The target is a DUF4440 domain-containing protein.

Target sequence: MLWKHVCAPAALWALTALSLPACAQPAVCARDMASSLDGTVRDTLKAVRGNDPEGLLKMVSDDGVSFGSDGAQVAYRTLQNDFANKTGRYCDLYACNGVEGDLHHLFREGLSDASLDKAHGLATIYINANSNDELALTFRWTDCRWELTGIAGT

Starting minibinder sequence: DERLRAAEDIARAFMENLDAVTDEQLSSFQAFVREVRKSLSEGDQKRLRRSLIELRLRYQAKKAEQQ

Structure prediction before any mutation:
């Protein structure tokens, strides 16, 4: 696979450019999709319970995060601003004015129920499933990583 | 009871044909679900919320694939 993994030289010919993209190789992920999910879930829980909003932002999809079962998607930049200003969704996940956010306590480890769709790179995790404190987290596999796409108390 | 089944059937139909689902259709369905929830037991409300979470995840993923 040597020449298939190496970018074409800087010299370009129209016929070569039309027939083969010089650097187009299928991506090979260093991380396994299925085996990395548990670690991603633990890191997400820790980012909230350990008061690490920067850690949480690194896990969030570039498309942002949906809050609630019927809530609109919050754009990444909006969430970023909320965390910087300690307003909006920051107050739901962490704490504002000495008041713990409504979602904060749900990010506890416990019995979980998981749905993994490998074919589409989608996962739904229900933390403390079938309890009053059930938390749903949704993830999408993008660029060899699980990105957080949704947070809902259910 | 019939409204819960209708909501679940609509969610299933949307998931089976995500390419055809529009933002307006999804928004209208979410409004319908909010009305249906008012008459449901706590367990049935949770079941319906789970269906909506799954639908939204797949809808957003499909949209991301398209552009």
């Amino acid at each position: 696979m040597l020449w298939k993994h190496v970018c074409a030289p800087a010299a370009l010919w129209a016929l070569t450019a039309l027939s083969l993209p010089a650097c187009a190789q299928p991506a090979v992920c260093a991380r396994d999709m299925a085996s990395s999910l548990d670690g991603t879930v633990r890191d997400t829980l820790k980012a909230v319970r350990g008061n690490d909003p920067e850690g949480l932002l690194k896990m969030v999809s570039d498309d942002g995060v949906s809050f609630g079962s019927d809530g609109a998607q919050v754009a990444y930049r909006t969430l970023q601003n909320d965390f910087a200003n300690k307003t909006g969704r920051y107050c739901d996940l962490y704490a504002c004015n000495g008041v713990e956010g409504d979602l904060h306590h749900l990010f506890r480890e416990g019995l979980s129920d998981a749905s993994l769709d490998k074919a589409h790179g989608l996962a739904t995790i229900y933390i403390n499933a079938n309890s009053n404190d059930e938390l749903a987290l949704t993830f999408r596999w993008t660029d060899c990583r699980w990105e957080l796409t949704g947070i809902a108390g259910t | 009871d019939e409204r819960l089944r209708a909501a679940e059937d609509i969610a299933r139909a949307f998931m089976e044909n995500l390419d055809a689902v529009t933002d307006e259709q999804l928004s209208s369905f979410q409004a319908f679900v909010r009305e249906v929830r008012k008459s449901l037991s706590e367990g049935d409300q949770k079941r319906l919320r789970r269906s909506l979470i799954e639908l939204r995840l797949r809808y957003q993923a499909k949209k991301a694939e398209q552009q």

Every structure and every shift in binding described here is computed, not measured.

## Round 1: L52Y and A61N

Problem: On the binder's third helix, Leu52 rests against target Ser69, and Ala61 against target Leu122. What do L52Y and A61N do?

Solution: The design is less likely to bind, by the model. Tyr52 only grazes target Ser69 and Asp70, while Asn61 still meets Leu122. Binder Arg37 loses its salt bridge to Asp70 and binder Ile53 leaves Ser69, so the bulky ring may disturb the fit along that loop.

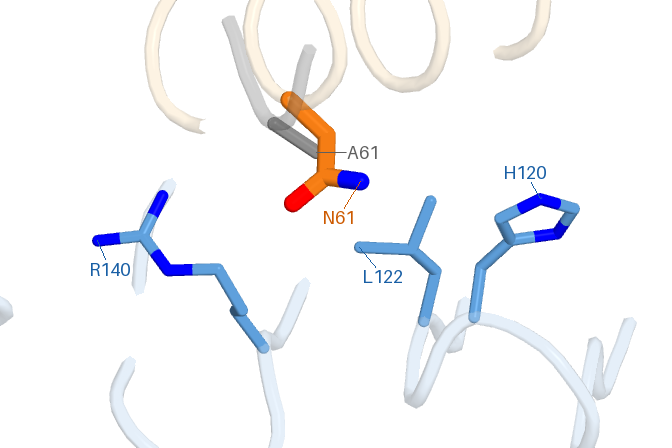
A61N near target His120, Leu122 and Arg140, with the old side chain gray, the new one orange and target residues blue. Here and below, any dashes link polar atoms that lie close in one sampled model; the text counts only contacts that most of the models share.

## Round 2: R34K and K46Y

Problem: Arg34, on the binder's second helix, forms a salt bridge with target Asp70. Lys46, on the third, hydrogen-bonds to the backbone of target Ser131. How do R34K and K46Y fare?

Solution: The model finds binding far less likely and cannot place the binder reliably. With no contacts to inspect, neither change can be singled out.

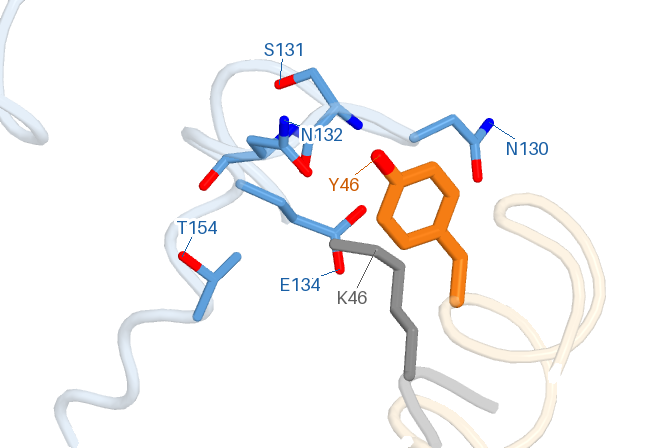
K46Y beside target Asn130, Ser131 and Glu134.

## Round 3: E54N and A61L

Problem: Binder Glu54 hydrogen-bonds to Thr124 on a target strand, and binder Ala61 touches nearby Leu122. What follows from E54N and A61L?

Solution: Predicted binding becomes far less likely, and no dependable arrangement emerges. The lost charge or the added bulk could be responsible.

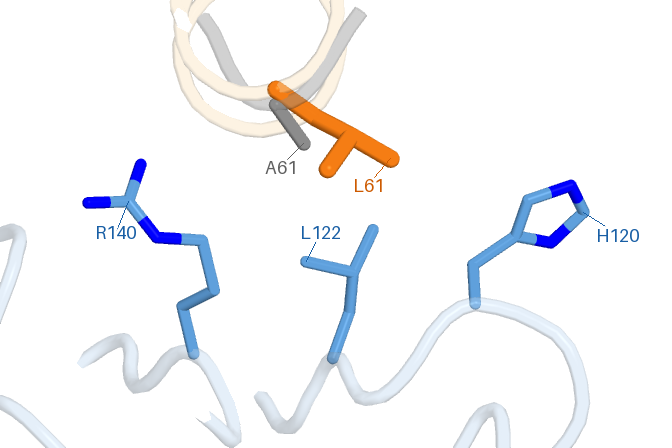
A61L near target His120, Leu122 and Arg140.

## Round 4: E54D and L57I

Problem: E54D shortens the binder side chain that reaches target Thr124. L57I reshapes one lying against target Leu122 and Thr138. Do such conservative changes matter?

Solution: They leave the design less likely to bind, by the model. Ile57 keeps both partners, but Asp54 has no lasting contact, and binder Arg58 slips off Leu122. Aspartate may be too short to reach the strand.

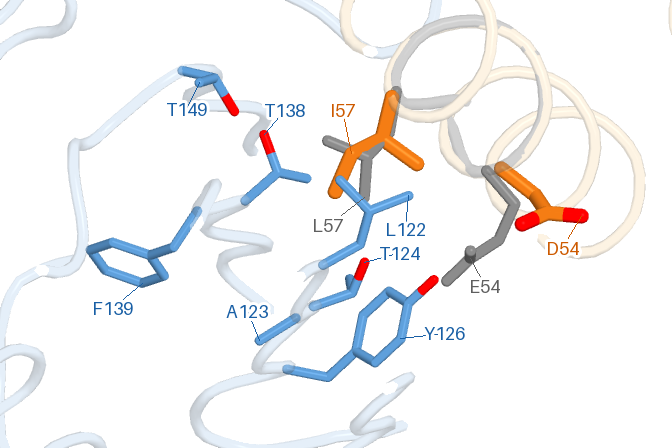
L57I and E54D facing target Leu122, Thr124 and Thr138.

## Round 5: L57W and A61K

Problem: Binder Leu57 and Ala61 share target Leu122, and Leu57 also meets target Thr138. What happens with L57W and A61K?

Solution: The model rates binding far less likely and settles on no trustworthy complex. Both side chains grow, so crowding against the target's strands is plausible.

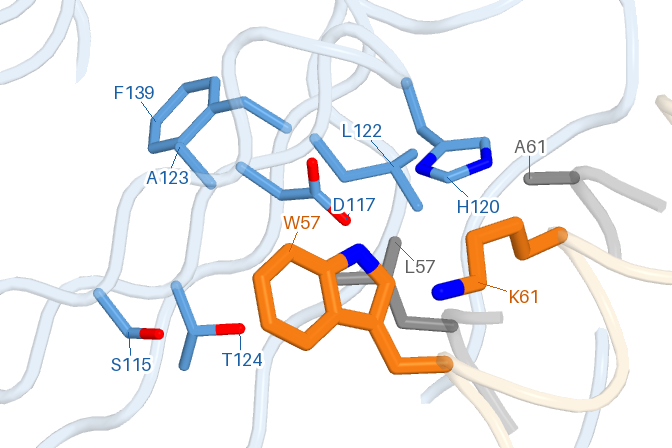
L57W and A61K near target Asp117, Leu122 and Thr124.

## Round 6: E42R and A61V

Problem: Early in the binder's third helix, Glu42 brushes target Asn132; further along, Ala61 meets target Leu122. What about E42R and A61V?

Solution: This pair is far less likely to bind in the prediction, and its placement is uncertain. Every larger residue tried at position 61 has accompanied a setback, which hints at limited room, though none was tested alone.

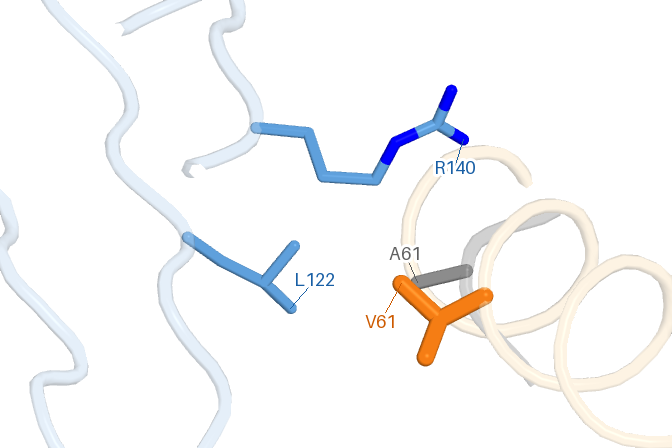
A61V beside target Leu122 and Arg140.

## Round 7: K46R and R58Y

Problem: Binder Lys46 bonds to the backbone of target Ser131, while binder Arg58 pairs with target Asp117 and leans on Leu122. What do K46R and R58Y bring?

Solution: The design is more likely to bind, by the model, and replaces the starting sequence as the baseline. Arg46 keeps the backbone bond, lies against target Asn130 and Glu134, and forms a salt bridge with the latter. Tyr58 hydrogen-bonds to Asp117 and rests against it and Leu122.

Arginine's broad charged tip probably suits the polar loop, while tyrosine offers a hydroxyl to the acid and a ring to the leucine. Either change could supply the gain.

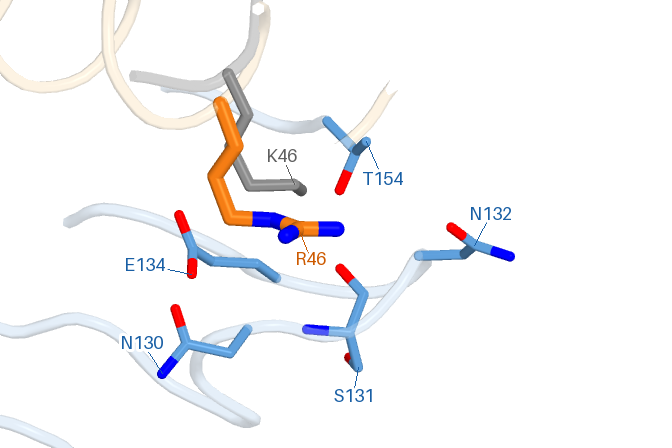
K46R beside target Asn130, Ser131 and Glu134.

## Round 8: R34Y and R50H

Problem: Binder Arg34 pairs with target Asp70. Binder Arg50 forms salt bridges with target Asp113 and Glu134 and lies against Tyr126. How do R34Y and R50H compare?

Solution: Binding is predicted to be less likely. Tyr34 finds no stable partner, and His50 keeps Tyr126 and a hydrogen bond to Glu134 but loses the salt bridges. Shorter and mostly neutral, histidine probably serves these acids less well.

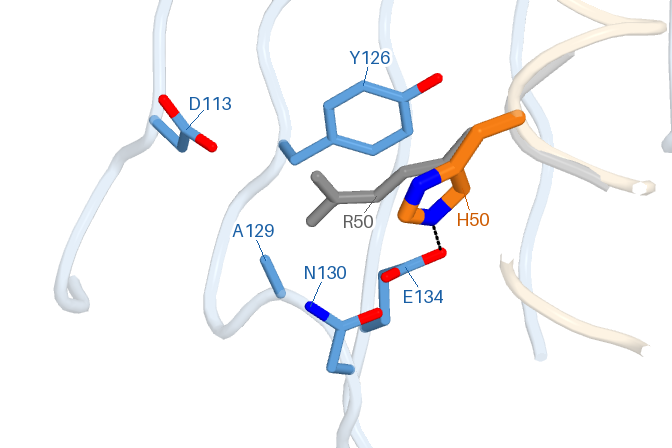
R50H among target Asp113, Tyr126 and Glu134.

## Round 9: R37V and R56E

Problem: Binder Arg37 bonds to target Ser69 and Asp70. Binder Arg56 touches target Ser66 and hydrogen-bonds to the backbone of Ser69 and Gly71. Where do R37V and R56E lead?

Solution: By the model, the design is far less likely to bind. The binder shifts, Val37 loses touch with the target, and Glu56 merely rests against Ser69. Neither new side chain can donate hydrogen bonds, and Asp70 may repel the glutamate.

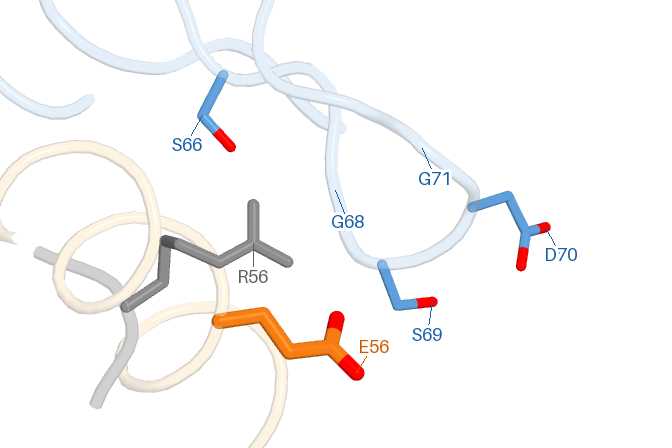
R56E beside target Ser66, Ser69, Asp70 and Gly71.

## Round 10: R34I and R56F

Problem: Binder Arg34 and Arg56 meet the same target loop, at Asp70 and along its backbone respectively. What is the effect of the hydrophobic changes R34I and R56F?

Solution: Binding comes out far less likely in the model. Ile34 makes no lasting contact, and Phe56 lies against target Asp70 and Gly71 without the backbone bonds. Simply covering this loop seems a poor substitute for bonding to it.

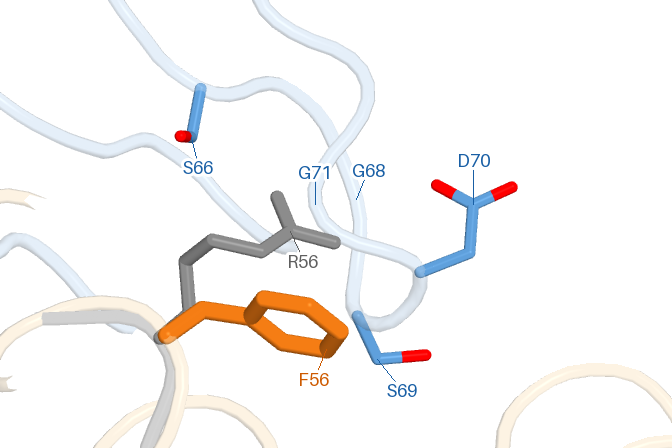
R56F near target Ser69, Asp70 and Gly71.

## Round 11: R50L and Q60N

Problem: Binder Arg50 spans target Asp113, Tyr126 and Glu134, and binder Gln60 hydrogen-bonds to target Ser66. What comes of R50L and Q60N?

Solution: The model judges the design far less likely to bind and leaves its position unresolved. Removing a positive charge between acids is a reasonable suspect, but there are no contacts to confirm it.

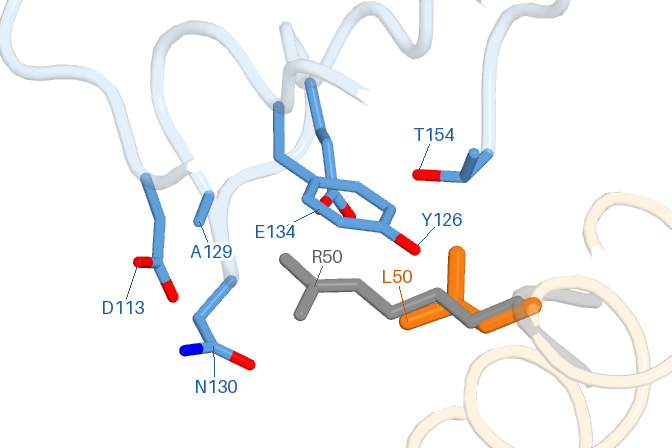
R50L among target Asp113, Tyr126 and Glu134.

## Round 12: I53S and Q60M

Problem: Binder Ile53 nestles against target Ser69 and Ala152, while binder Gln60 bonds to target Ser66. How does the design respond to I53S and Q60M?

Solution: It becomes far less likely to bind, according to the model. Ser53 only skims target Ala136, Thr138 and Ala152, and Met60 trades the hydrogen bond for contact with target Asp63. Serine probably leaves a hydrophobic patch underfilled, though the lost bond may also count.

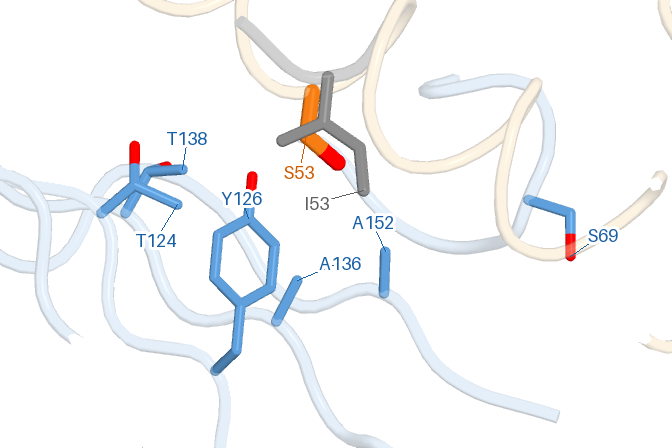
I53S facing target Ser69, Ala136, Thr138 and Ala152.

## Round 13: R46F and L52I

Problem: Binder Arg46 engages target Asn130, Ser131 and Glu134, and binder Leu52 touches target Ser69 and Asp70. What do R46F and L52I do?

Solution: The modelled design is less likely to bind. Phe46 sits against Asn130 and Ser131 with no hydrogen bond or salt bridge, and Ile52 hardly reaches Ser69. Lost polar bonds and looser packing could both contribute.

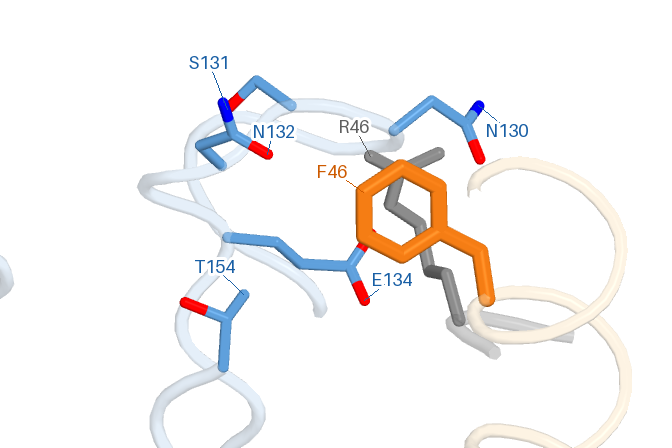
R46F beside target Asn130, Ser131 and Glu134.

## Round 14: R34N and R46N

Problem: Binder Arg34 and Arg46 form salt bridges with target Asp70 and Glu134 respectively. What happens when R34N and R46N remove both charges?

Solution: The design is about as likely to bind, by the model, and the baseline stays. Asn34 disengages, but Asn46 hydrogen-bonds to Glu134. Binder Gln30 and Arg49 gain bonds to the target backbone, which may compensate. Neither salt bridge appears essential.

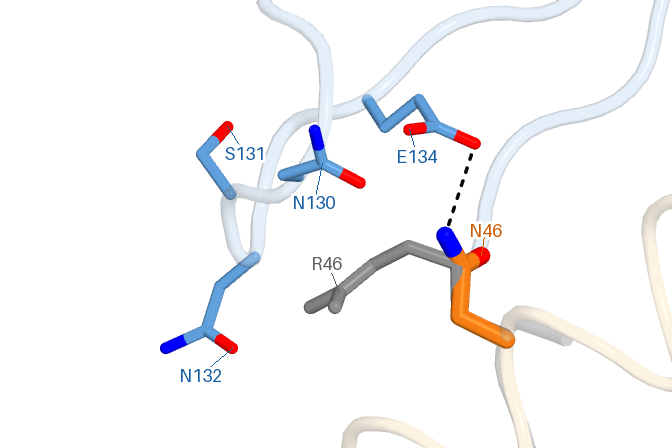
R46N near target Asn130, Ser131 and Glu134.

## Round 15: S39G and R49K

Problem: Ser39, on the binder's second helix, has no regular target partner. Binder Arg49 touches target Ser69, pairs with Glu134 and bonds to the Gly153 backbone. How do S39G and R49K fare?

Solution: Binding is more likely, by the model, and both changes join the baseline. Lys49 keeps Ser69 and now lies against target Thr154, bonding to its backbone. Lysine may fit this end of the target chain better, although Gly39, still without a partner, could act through the binder's own shape.

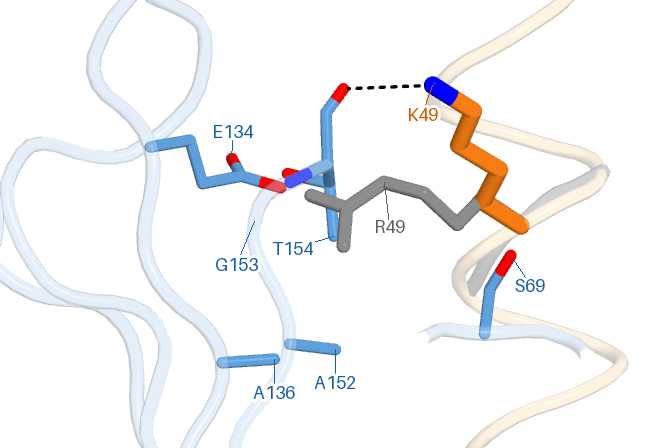
R49K among target Ser69, Glu134, Gly153 and Thr154.

## Round 16: L57S and Q60N

Problem: Binder Leu57 covers target Leu122 and Thr138, and binder Gln60 now hydrogen-bonds to target Gln73. What if L57S and Q60N shrink both?

Solution: The predicted likelihood of binding is essentially unchanged, so neither is kept. Ser57 retains Thr138, while Asn60 bonds to target Ser66 and touches Gln73. New packing by binder Glu54 and Tyr58, against target Thr124 and His120 respectively, may offset the lost contacts.

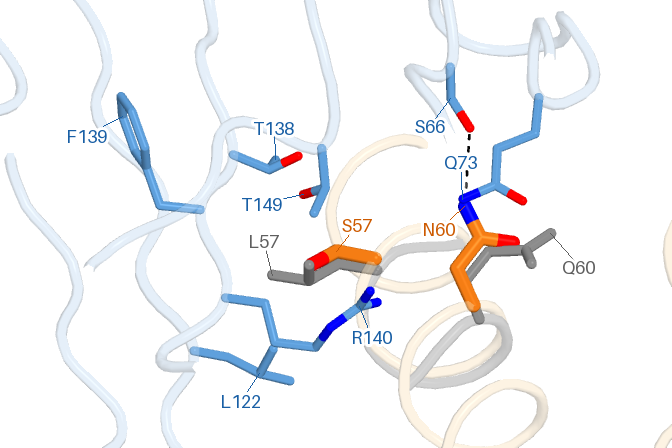
L57S and Q60N near target Ser66, Gln73, Leu122 and Thr138.

## Round 17: L55T and Q60N

Problem: Binder Leu55 has no consistent target contact, while binder Gln60 bonds to target Gln73. What does Q60N do alongside L55T?

Solution: The model makes this design far less likely to bind. Asn60 bonds to target Ser66 and Gly71, but the binder moves, breaking the links from its Arg34 to target Asp70 and its Arg46 to target Ser131. Since Q60N was tolerated with L57S, suspicion falls on threonine, which favors helices less than leucine and may unsettle the fold.

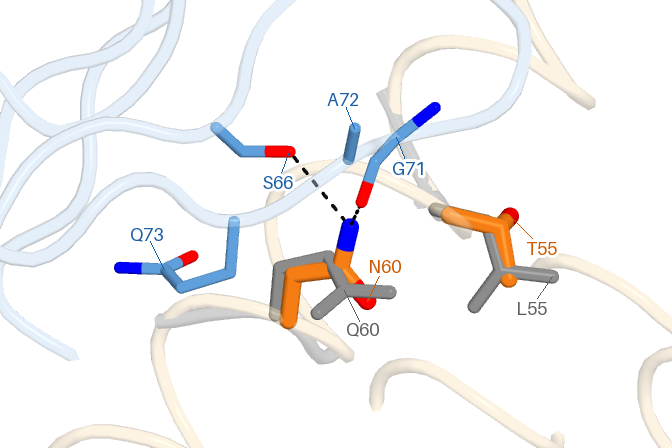
Q60N and L55T with target Ser66, Gly71 and Gln73, the old binder laid onto the new pose.

## Round 18: L26F and R34K

Problem: On the binder's second helix, Leu26 has no lasting target contact, and Arg34 pairs with target Asp70. What results from L26F and R34K?

Solution: Binding is about equally likely in the model, and the baseline stands. Phe26 finds no partner, and Lys34 only grazes Asp70. The salt bridge again looks dispensable, which points tentatively to K46Y as the trouble in round 2.

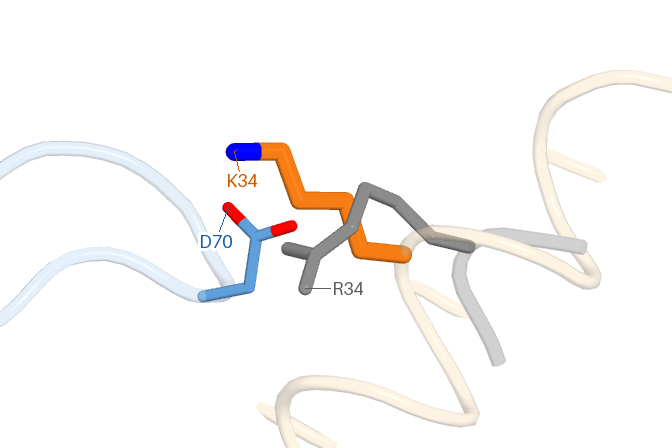
R34K beside target Asp70.

## What this target wants

The best design comes from round 15 and carries S39G, K46R, R49K and R58Y. By the model, it is far more likely to bind than the start, with a confidently predicted interface.

Final sequence: DERLRAAEDIARAFMENLDAVTDEQLSSFQAFVREVRKGLSEGDQRRLKRSLIELRLYYQAKKAEQQ

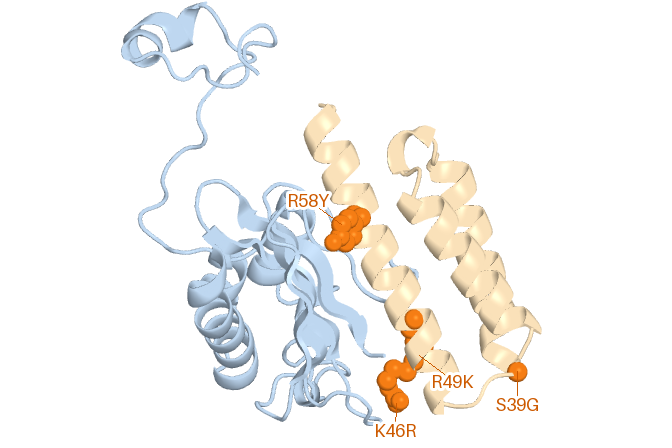
The final complex, with the target pale blue, the binder pale orange and side chains that differ from the start as orange spheres.

Because changes came in pairs, preferences at single positions are inferences. The predictions favor an interface carried by the binder's third helix. Against the target's strands, they favor hydrophobic Ile53 over Ala136 and Ala152, Tyr58 across Asp117 and Leu122, and a small Ala61. Binder Leu57 fills in nearby, though serine is tolerated there alongside Q60N.

Around that patch, the predictions favor hydrogen-bond donors, mostly positive ones: Arg50 for target Asp113 and Glu134, Arg56 and second-helix Arg37 for the target's Ser69 loop, Lys49 for target Thr154, and Gln60 for target Gln73. Binder position 46 does better with arginine or asparagine than with an aromatic ring, while the salt bridge from position 34 seems optional.

The predictions discourage enlarging binder position 61, putting tryptophan at 57, shrinking Ile53 or Glu54, replacing Leu52, and stripping the arginines from 50 or 56. They also suggest care with binder Leu55, which may support the interface without being part of it.